Mutating a nanobody against prefoldin subunit 1

The target is prefoldin subunit 1 from Euplotes crassus.

Target sequence: MATNPDPTKYVDKNEVMKCQKAYLIADKQVGLVHESVQLAKTALQKNEITKRELEALTDHKVYKAVGRMFVLSKGDLKADLEAHTKDIQDEMVKYDEMMKTYKDKRDKAYQDLQNLAK

Starting nanobody, numbered sequentially along the chain: DVQLVESGGGLVQAGGSLRLSCAASGFTGVTLGMYWGRQAPGKGREWVSGIDWYGGNTAYASSVKGRFTISRDNAKNTLYLQMNNLKPEDTALYYCVKEGFVDVPGSNRAKLVNYWGQGTQVTVSS

Here is the predicted structure of the unmutated complex.
């Protein structure tokens, strides 16, 4: 049945729209950063598997190029993998900071919207 | 225009489970959130669980925390309450509420509104 009217509360429509817009923007950024974190986690996992496979090699299976022969030592390949892992880990620290920032903005926008209802 | 229709209530033995649904239609404003309330015979209304519509944050009354789970399906515009390990004291009329802001035509104001469903009865036998 129809709503029971409580004392009617009116608010500035522009403030409601401002809060909603801020929320949606921040929420979209949270989603994008989350996606980046998942890709980074997958890349870290792939590097760990490759490192273990490299450590299991006995010799000469580290030749890589087609059309030109390159010989890379196990140590050189391990160092490349470790450098790439470090780069990904540095990116993940940046993503953690961005995630905190955007979640805080999203939470504040929702809190501001809730405060308009008080 | 705005309609909230609850379903999924019924009679269940203590320890059992029910899943309530609330189908919402006709709302054109800015949703703040939705919640489930209940009213036991001869008692006042009790807030049970709420969910913000945009962020999926949830909250529960202490009497139901760990037993009830609120969720939503935005594609179906439907709110759910999964109720597990039901107790006789959970017996009540369960209703959903939608809270939000709607435009005031011809002005720069919005109005805070609450819409209520008629409720669905849940009865838990001992």
């Amino acid at each position: 049945m129809a709503t029971n009217p409580d004392p009617t509360k009116y608010v500035d429509k522009n403030e409601v729209m401002k809060c909603q817009k801020a929320y949606l923007i921040a929420d979209k950024q949270v989603g994008l950063v989350h996606e980046s974190v998942q890709l980074a986690k997958t890349a870290l996992q792939k590097n760990e598997i490759t490192k273990r496979e490299l450590e299991a090699l006995t010799d000469h299976k580290v030749y890589k190029a087609v059309g030109r022969m390159f010989v890379l030592s196990k140590g050189d390949l391990k160092a490349d993998l470790e450098a790439h892992t470090k780069d990904i880990q540095d990116e993940m620290v940046k993503y953690d900071e961005m995630m905190k920032t955007y979640k805080d903005k999203r939470d504040k926008a929702y809190q501001d919207l809730q405060n308009l209802a008080k | 225009d705005v309609q909230l229709v609850e379903s999924g209530g019924g009679l269940v033995q203590a320890g059992g489970s029910l899943r309530l649904s609330c189908a919402a239609s006709g709302f054109t404003g800015v949703t703040l959130g939705m919640y489930w309330g209940r009213q036991a015979p001869g008692k006042g209304r009790e807030w049970v669980s709420g969910i913000d519509w945009y962020g999926g944050n949830t909250a529960y009354a202490s009497s139901v925390k760990g037993r009830f789970t609120i969720s939503r399906d935005n594609a179906k515009n439907t709110l759910y309450l999964q109720m597990n390990n039901l107790k006789p004291e959970d017996t009540a009329l369960y209703y959903c509420v939608k809270e939000g802001f709607v435009d005031v035509p011809g002005s720069n104001r919005a109005k805070l509104v609450n819409y209520w469903g008629q409720g669905t009865q849940v009865t838990v036998s001992s």

All structures and binding effects here come from computation, not measurement.

The first trial evaluates Y54I with V113T. This binder is predicted to bind more weakly than the starting design, which remains the current lead. In CDR2, the binder's Y54 rests against target Y23 and makes hydrogen bonds to Q20 and Y23. Isoleucine lacks both the ring and the hydroxyl, while the binder's V113 has no stable contact to lose. The variant cannot be placed reliably, so neither mutation can be singled out.

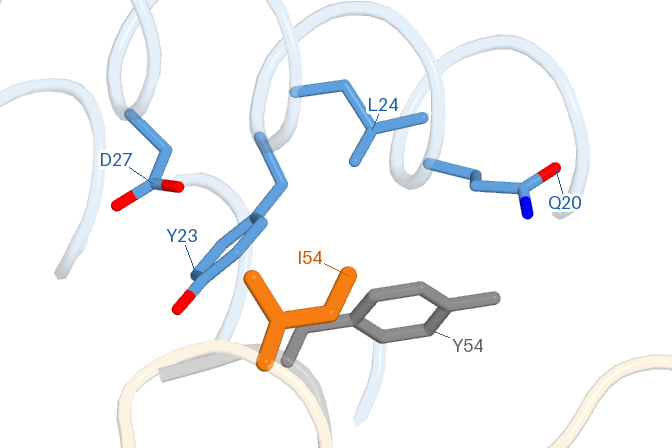
Y54I overlaid on the earlier pose near target Q20, Y23, L24 and D27, with the old side chain gray, the new one orange and target residues blue. Here and below, any dashes link polar atoms that lie close in one sampled model; only those that persist from model to model count as bonds in the text.

In a word, the prediction for K111L with N114D is worse. The binder's K111, in CDR3, lies against target T8 and Y10, whereas its N114 makes no lasting contact. Branched leucine may fit less well than flexible lysine, but without a dependable pose that is conjecture.

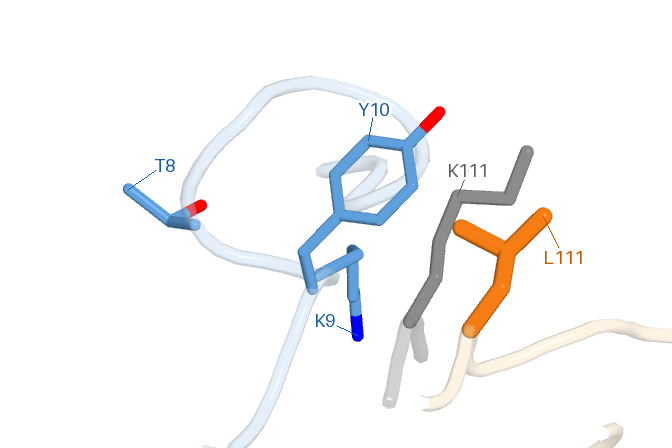
K111L beside target T8, K9 and Y10.

L32A with F101H appears to impair predicted binding severely. In CDR1, the binder's L32 meets target Y110, L113 and Q114, while F101 in CDR3 nestles among target V11, V16, L113, L116 and A117. The variant has no trustworthy pose. Shortening one side chain and making the other more polar probably weakens their cover of this largely hydrophobic surface.

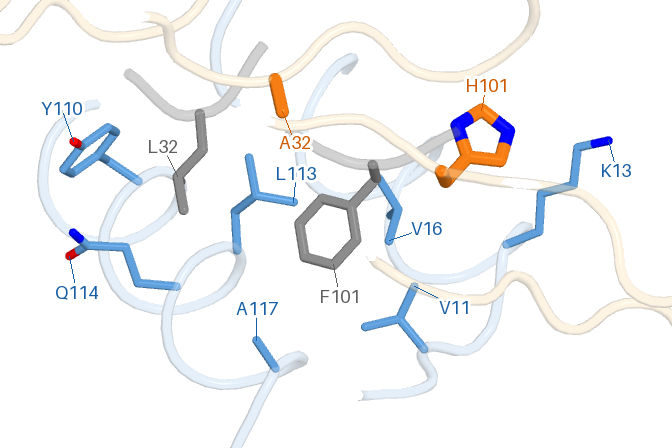
F101H and L32A with target V11, K13, V16, Y110, L113, Q114 and A117.

Versus the current lead, Y54I with D103Y and K111S is predicted to bind about equally well. The binder's I54 gives up its hydrogen bonds but touches target Y23 and Y110. Y103 trades a salt bridge with target K13 for packing against K13, V16 and M17, plus a hydrogen bond to Q20. S111 keeps only target Y10. Gains and losses may cancel, and the lead stays.

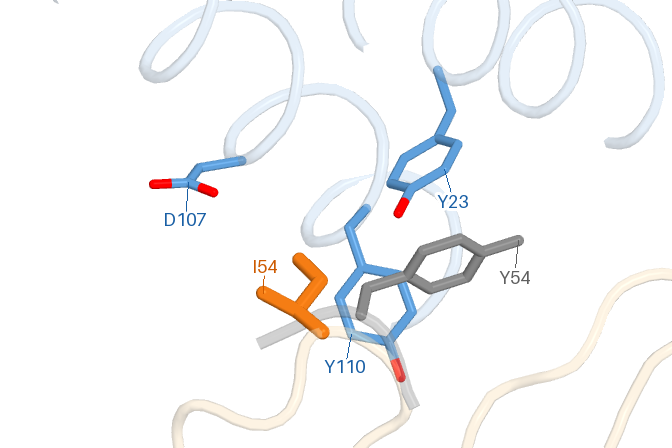
Y54I near target Y23, D107 and Y110, with the old binder overlaid on the new pose.

The next trial evaluates G55R, D103Y and K111S. This binder is expected to bind about as strongly as the current lead and is not kept. In CDR2, G55 has a backbone hydrogen bond to target Y23, whereas R55 leans on target Y110. The binder's Y103 and S111 repeat their contacts from the previous trial, again with no net gain.

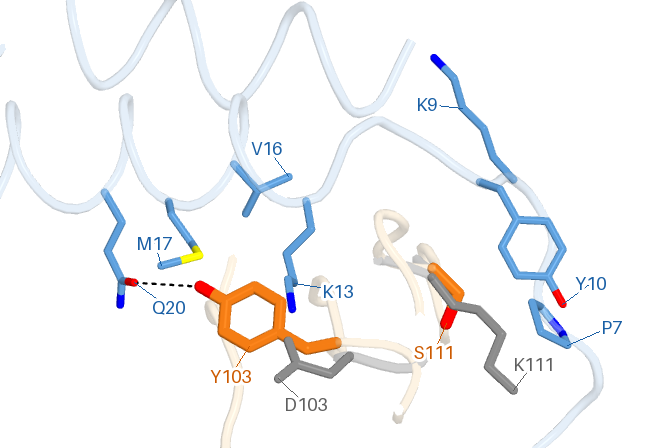
D103Y and K111S with target P7, K9, Y10, K13, V16, M17 and Q20.

The modelled result for D103K with K111H can be summed up as much worse. The binder's D103 pairs with target K13, so lysine there likely replaces attraction with repulsion. Histidine may also disturb the fit against target T8 and Y10. No reliable pose emerges to separate these possibilities.

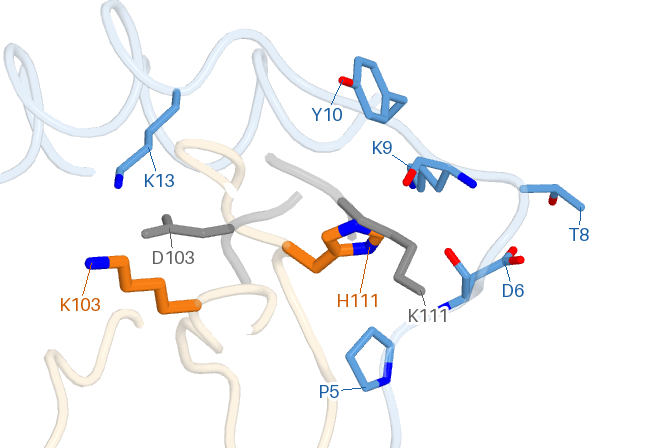
K111H and D103K near target P5, D6, T8, K9, Y10 and K13.

G55R, V102T and D103Y together appear to improve predicted binding, and this design becomes the current lead. The binder's R55 again meets target Y110, and Y103 lies against target K13 and M17, where a ring can cover the nonpolar parts of both side chains. The binder's D52 gains a hydrogen bond to target Y110 as L32 loses one. Position 102 has no stable contact before or after. Compared with the neutral G55R trial, this design keeps K111 and adds T102, and either difference could matter.

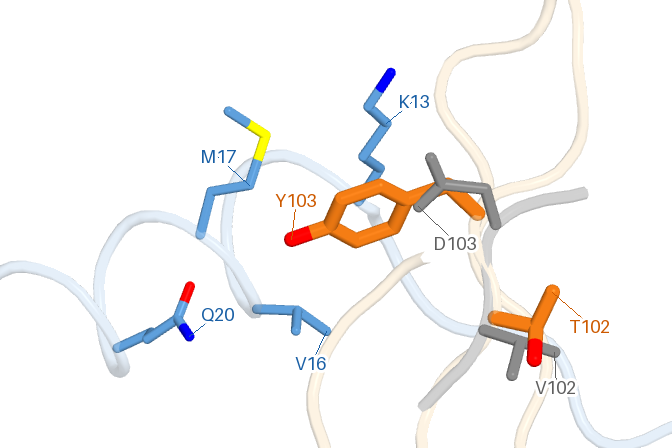
D103Y and V102T with target K13, V16, M17 and Q20.

Against the current lead, Y54T with N114D binds better in the model, and both mutations carry forward. The binder's T54 still touches target Y23 and Y110, but loses tyrosine's hydrogen bonds and its contact with target L113. The binder's N114 only grazes target T3, and D114 has no steady partner. These contacts do not explain the gain.

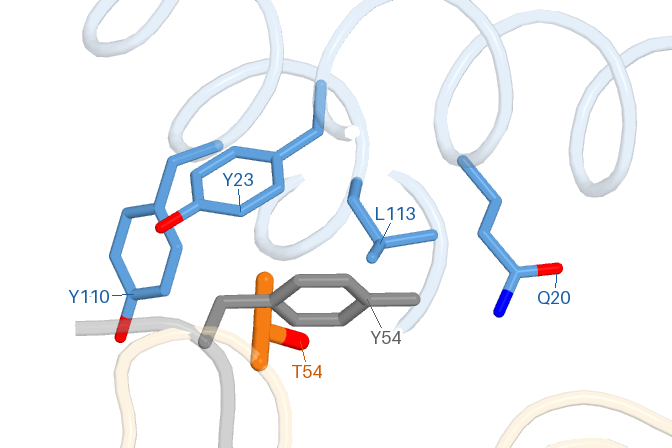
Y54T among target Q20, Y23, Y110 and L113.

Y35F, R55A and R109L are evaluated next. This binder is predicted to bind more weakly than the current lead. Removing the hydroxyl from the binder's Y35 goes with losing target M1. A55 keeps target Y110 but no longer reaches Y23, and L109 touches target Y10 as arginine does. Arginines lie well against aromatic rings, so losing two may contribute.

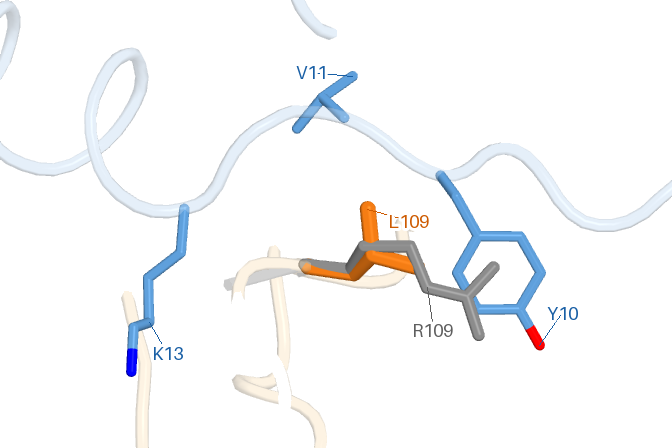
R109L beside target Y10, V11 and K13.

For T31P, T54L and Y103D, the short verdict on predicted binding is far worse. The binder's D103 restores the salt bridge to target K13 but gives up M17. L54 leaves target Y23 for R106 while staying on Y110. P31 brushes target Y110, where threonine has no stable contact, and its neighbor V30 slips off target V16. Proline may distort CDR1, though any of the three could be responsible.

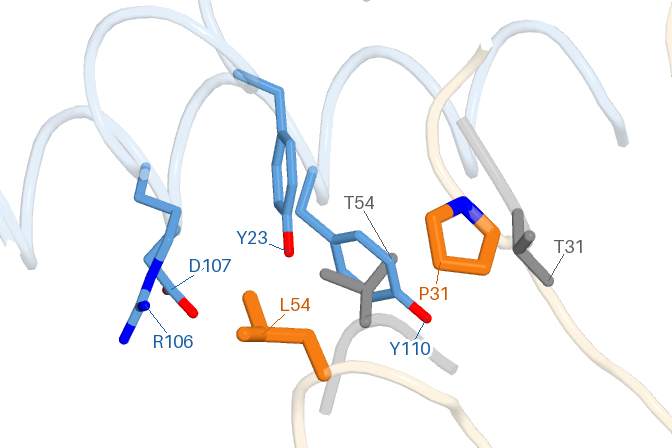
T54L and T31P near target Y23, R106, D107 and Y110, with the old binder overlaid on the new pose.

T54F with D114N appears to have little effect on predicted binding, so the lead is unchanged. The binder's F54 extends threonine's contacts with target Y23 and Y110 to Q20 and L113, and adds a backbone hydrogen bond to Y23. Binder position 114 stays free of stable contacts. A wider footprint does not necessarily bring a gain.

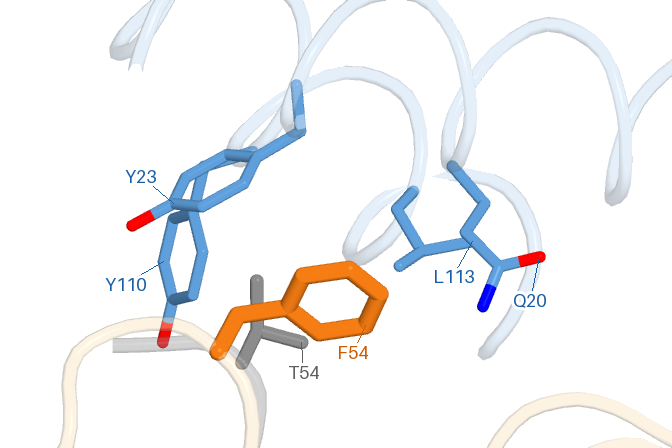
T54F among target Q20, Y23, Y110 and L113.

Compared with the current lead, Y35S with N108G is expected to bind about equally well and is not adopted. The binder's G108 preserves the hydrogen bond to target K13, which joins two backbones and needs no side chain. S35 loses target M1, which suggests that this contact matters little.

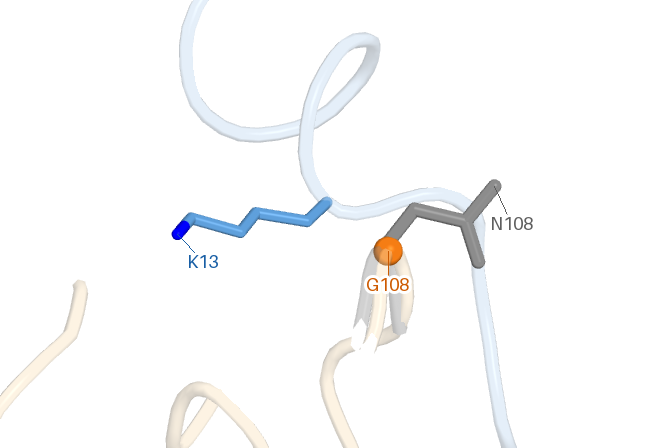
N108G beside target K13.

The following trial evaluates E99K, S107T and L112I. This binder is computed to bind far more weakly than the current lead. Its I112 still touches target K9 and A117 but loses the backbone hydrogen bond to K9. K99 reverses a charge and loses a faint contact with target M1, while T107 grazes target K13 as serine does. Either the charge reversal or isoleucine's branching near the backbone could unsettle CDR3.

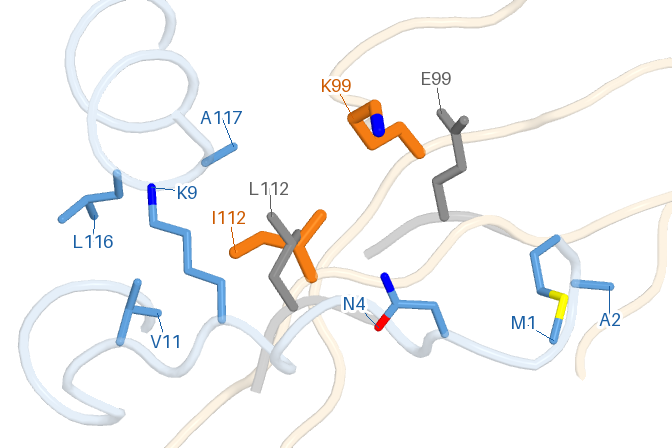
L112I and E99K with target M1, A2, N4, K9, V11, L116 and A117.

Put briefly, the prediction for V30N with R109W is much worse. The binder's V30 sits against target V16 and Q20, but polar N30 only skims Q20. W109 spreads beyond target Y10 onto T3, N4, P5, V11 and D12. The pose moves, and target Y110 loses both its hydrogen bond to the binder's D52 and its contact with R55. The tryptophan's new contacts may come at the expense of the established fit.

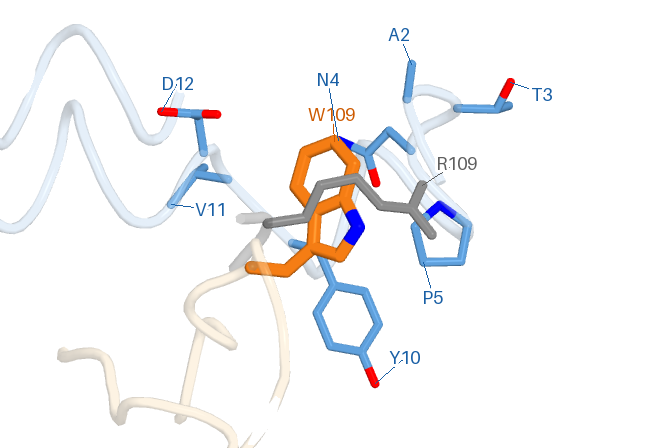
R109W with target A2, T3, N4, P5, Y10, V11 and D12.

G33A with T54I appears to strengthen predicted binding, making this design the current lead. The binder's I54 keeps target Y23 and Y110 and adds L113, a suitably hydrophobic partner. Position 33 has no stable contact either way, though alanine may stiffen CDR1. Since F54 also reaches target L113 without a gain, that contact alone cannot be given the credit.

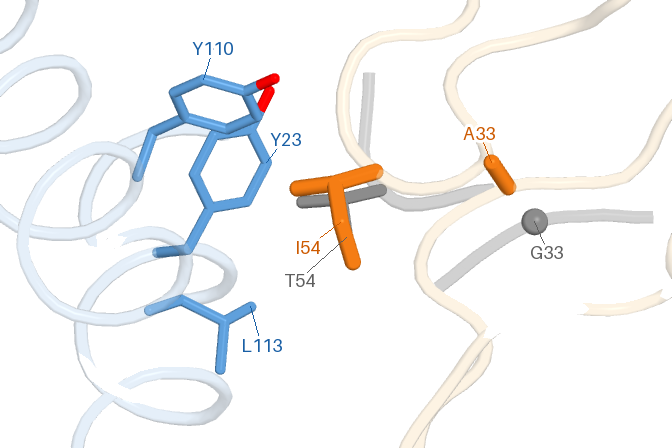
T54I and G33A with target Y23, Y110 and L113.

Versus the current lead, Y103W with S107R and L112F is predicted to bind about equally well, and the lead stays. The binder's W103 adds target V16 to K13 and M17, while R107 loses serine's faint contact with K13. F112 keeps target A117 but loses K9, including the backbone hydrogen bond. Losing that bond is therefore not always costly, perhaps because broader packing compensates here.

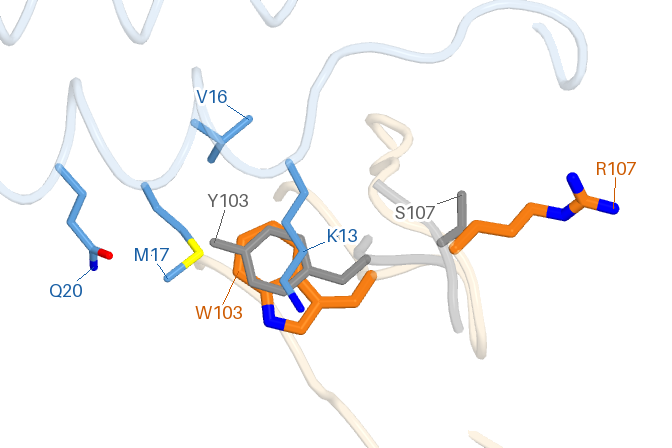
Y103W and S107R with target K13, V16, M17 and Q20.

F101I is then evaluated with Y103R. This binder is predicted to bind far more weakly than the current lead, and it has no dependable pose. Isoleucine may fail to fill the space the binder's F101 occupies among target V11, V16, L116 and A117. Arginine replaces the ring on target K13 and M17 with a positive charge that K13 could repel.

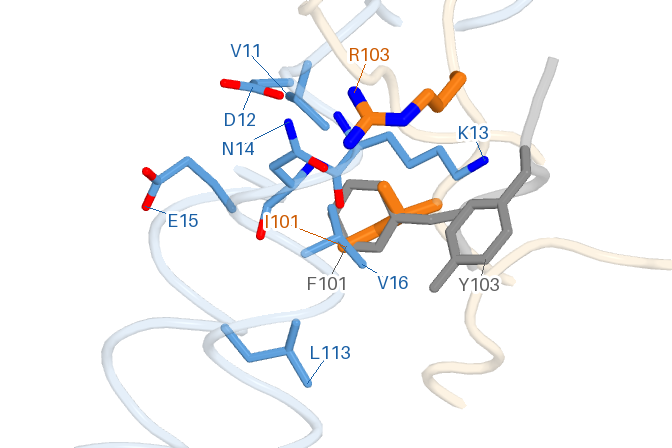
F101I and Y103R overlaid on the earlier pose near target V11, D12, K13, N14, E15, V16 and L113.

The best design overall carries G33A, Y54I, G55R, V102T, D103Y and N114D. It is predicted to bind far better than the start, with moderate confidence in the modelled interface.

Final sequence: DVQLVESGGGLVQAGGSLRLSCAASGFTGVTLAMYWGRQAPGKGREWVSGIDWIRGNTAYASSVKGRFTISRDNAKNTLYLQMNNLKPEDTALYYCVKEGFTYVPGSNRAKLVDYWGQGTQVTVSS

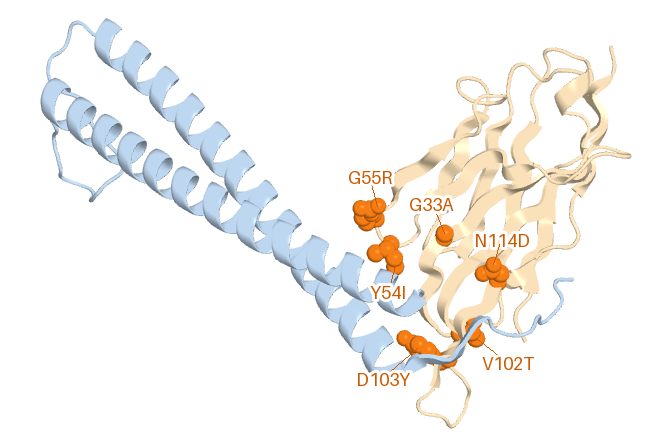
The final complex, with the target pale blue, the binder pale orange and side chains that differ from the start shown as orange spheres.

The predictions favor a binder that covers the target's helices with hydrophobic and aromatic side chains. The binder's F101 sits among target V11, V16, L116 and A117, with V30 on target V16 and Q20 and L32 on target L113. Binder position 103 seems to suit tyrosine, or possibly tryptophan, against target K13 and M17. Around target Y23 and Y110, the favored combination is the binder's I54 and R55, with D52 hydrogen bonding to Y110, although position 54 accepts several shapes.

Along the target's strand, the predictions favor CDR3 backbone hydrogen bonds from binder positions 108, 110 and 112 to target K13, V11 and K9, respectively. The binder's V104, R109 and K111 gather around target Y10.

Because every trial combines mutations, the warnings are inferences. The predictions argue against a positive charge at binder position 103, smaller or more polar residues at 30, 32 and 101, and bulk at 109 that might displace the pose. They also give little reason to pursue extra contacts for their own sake.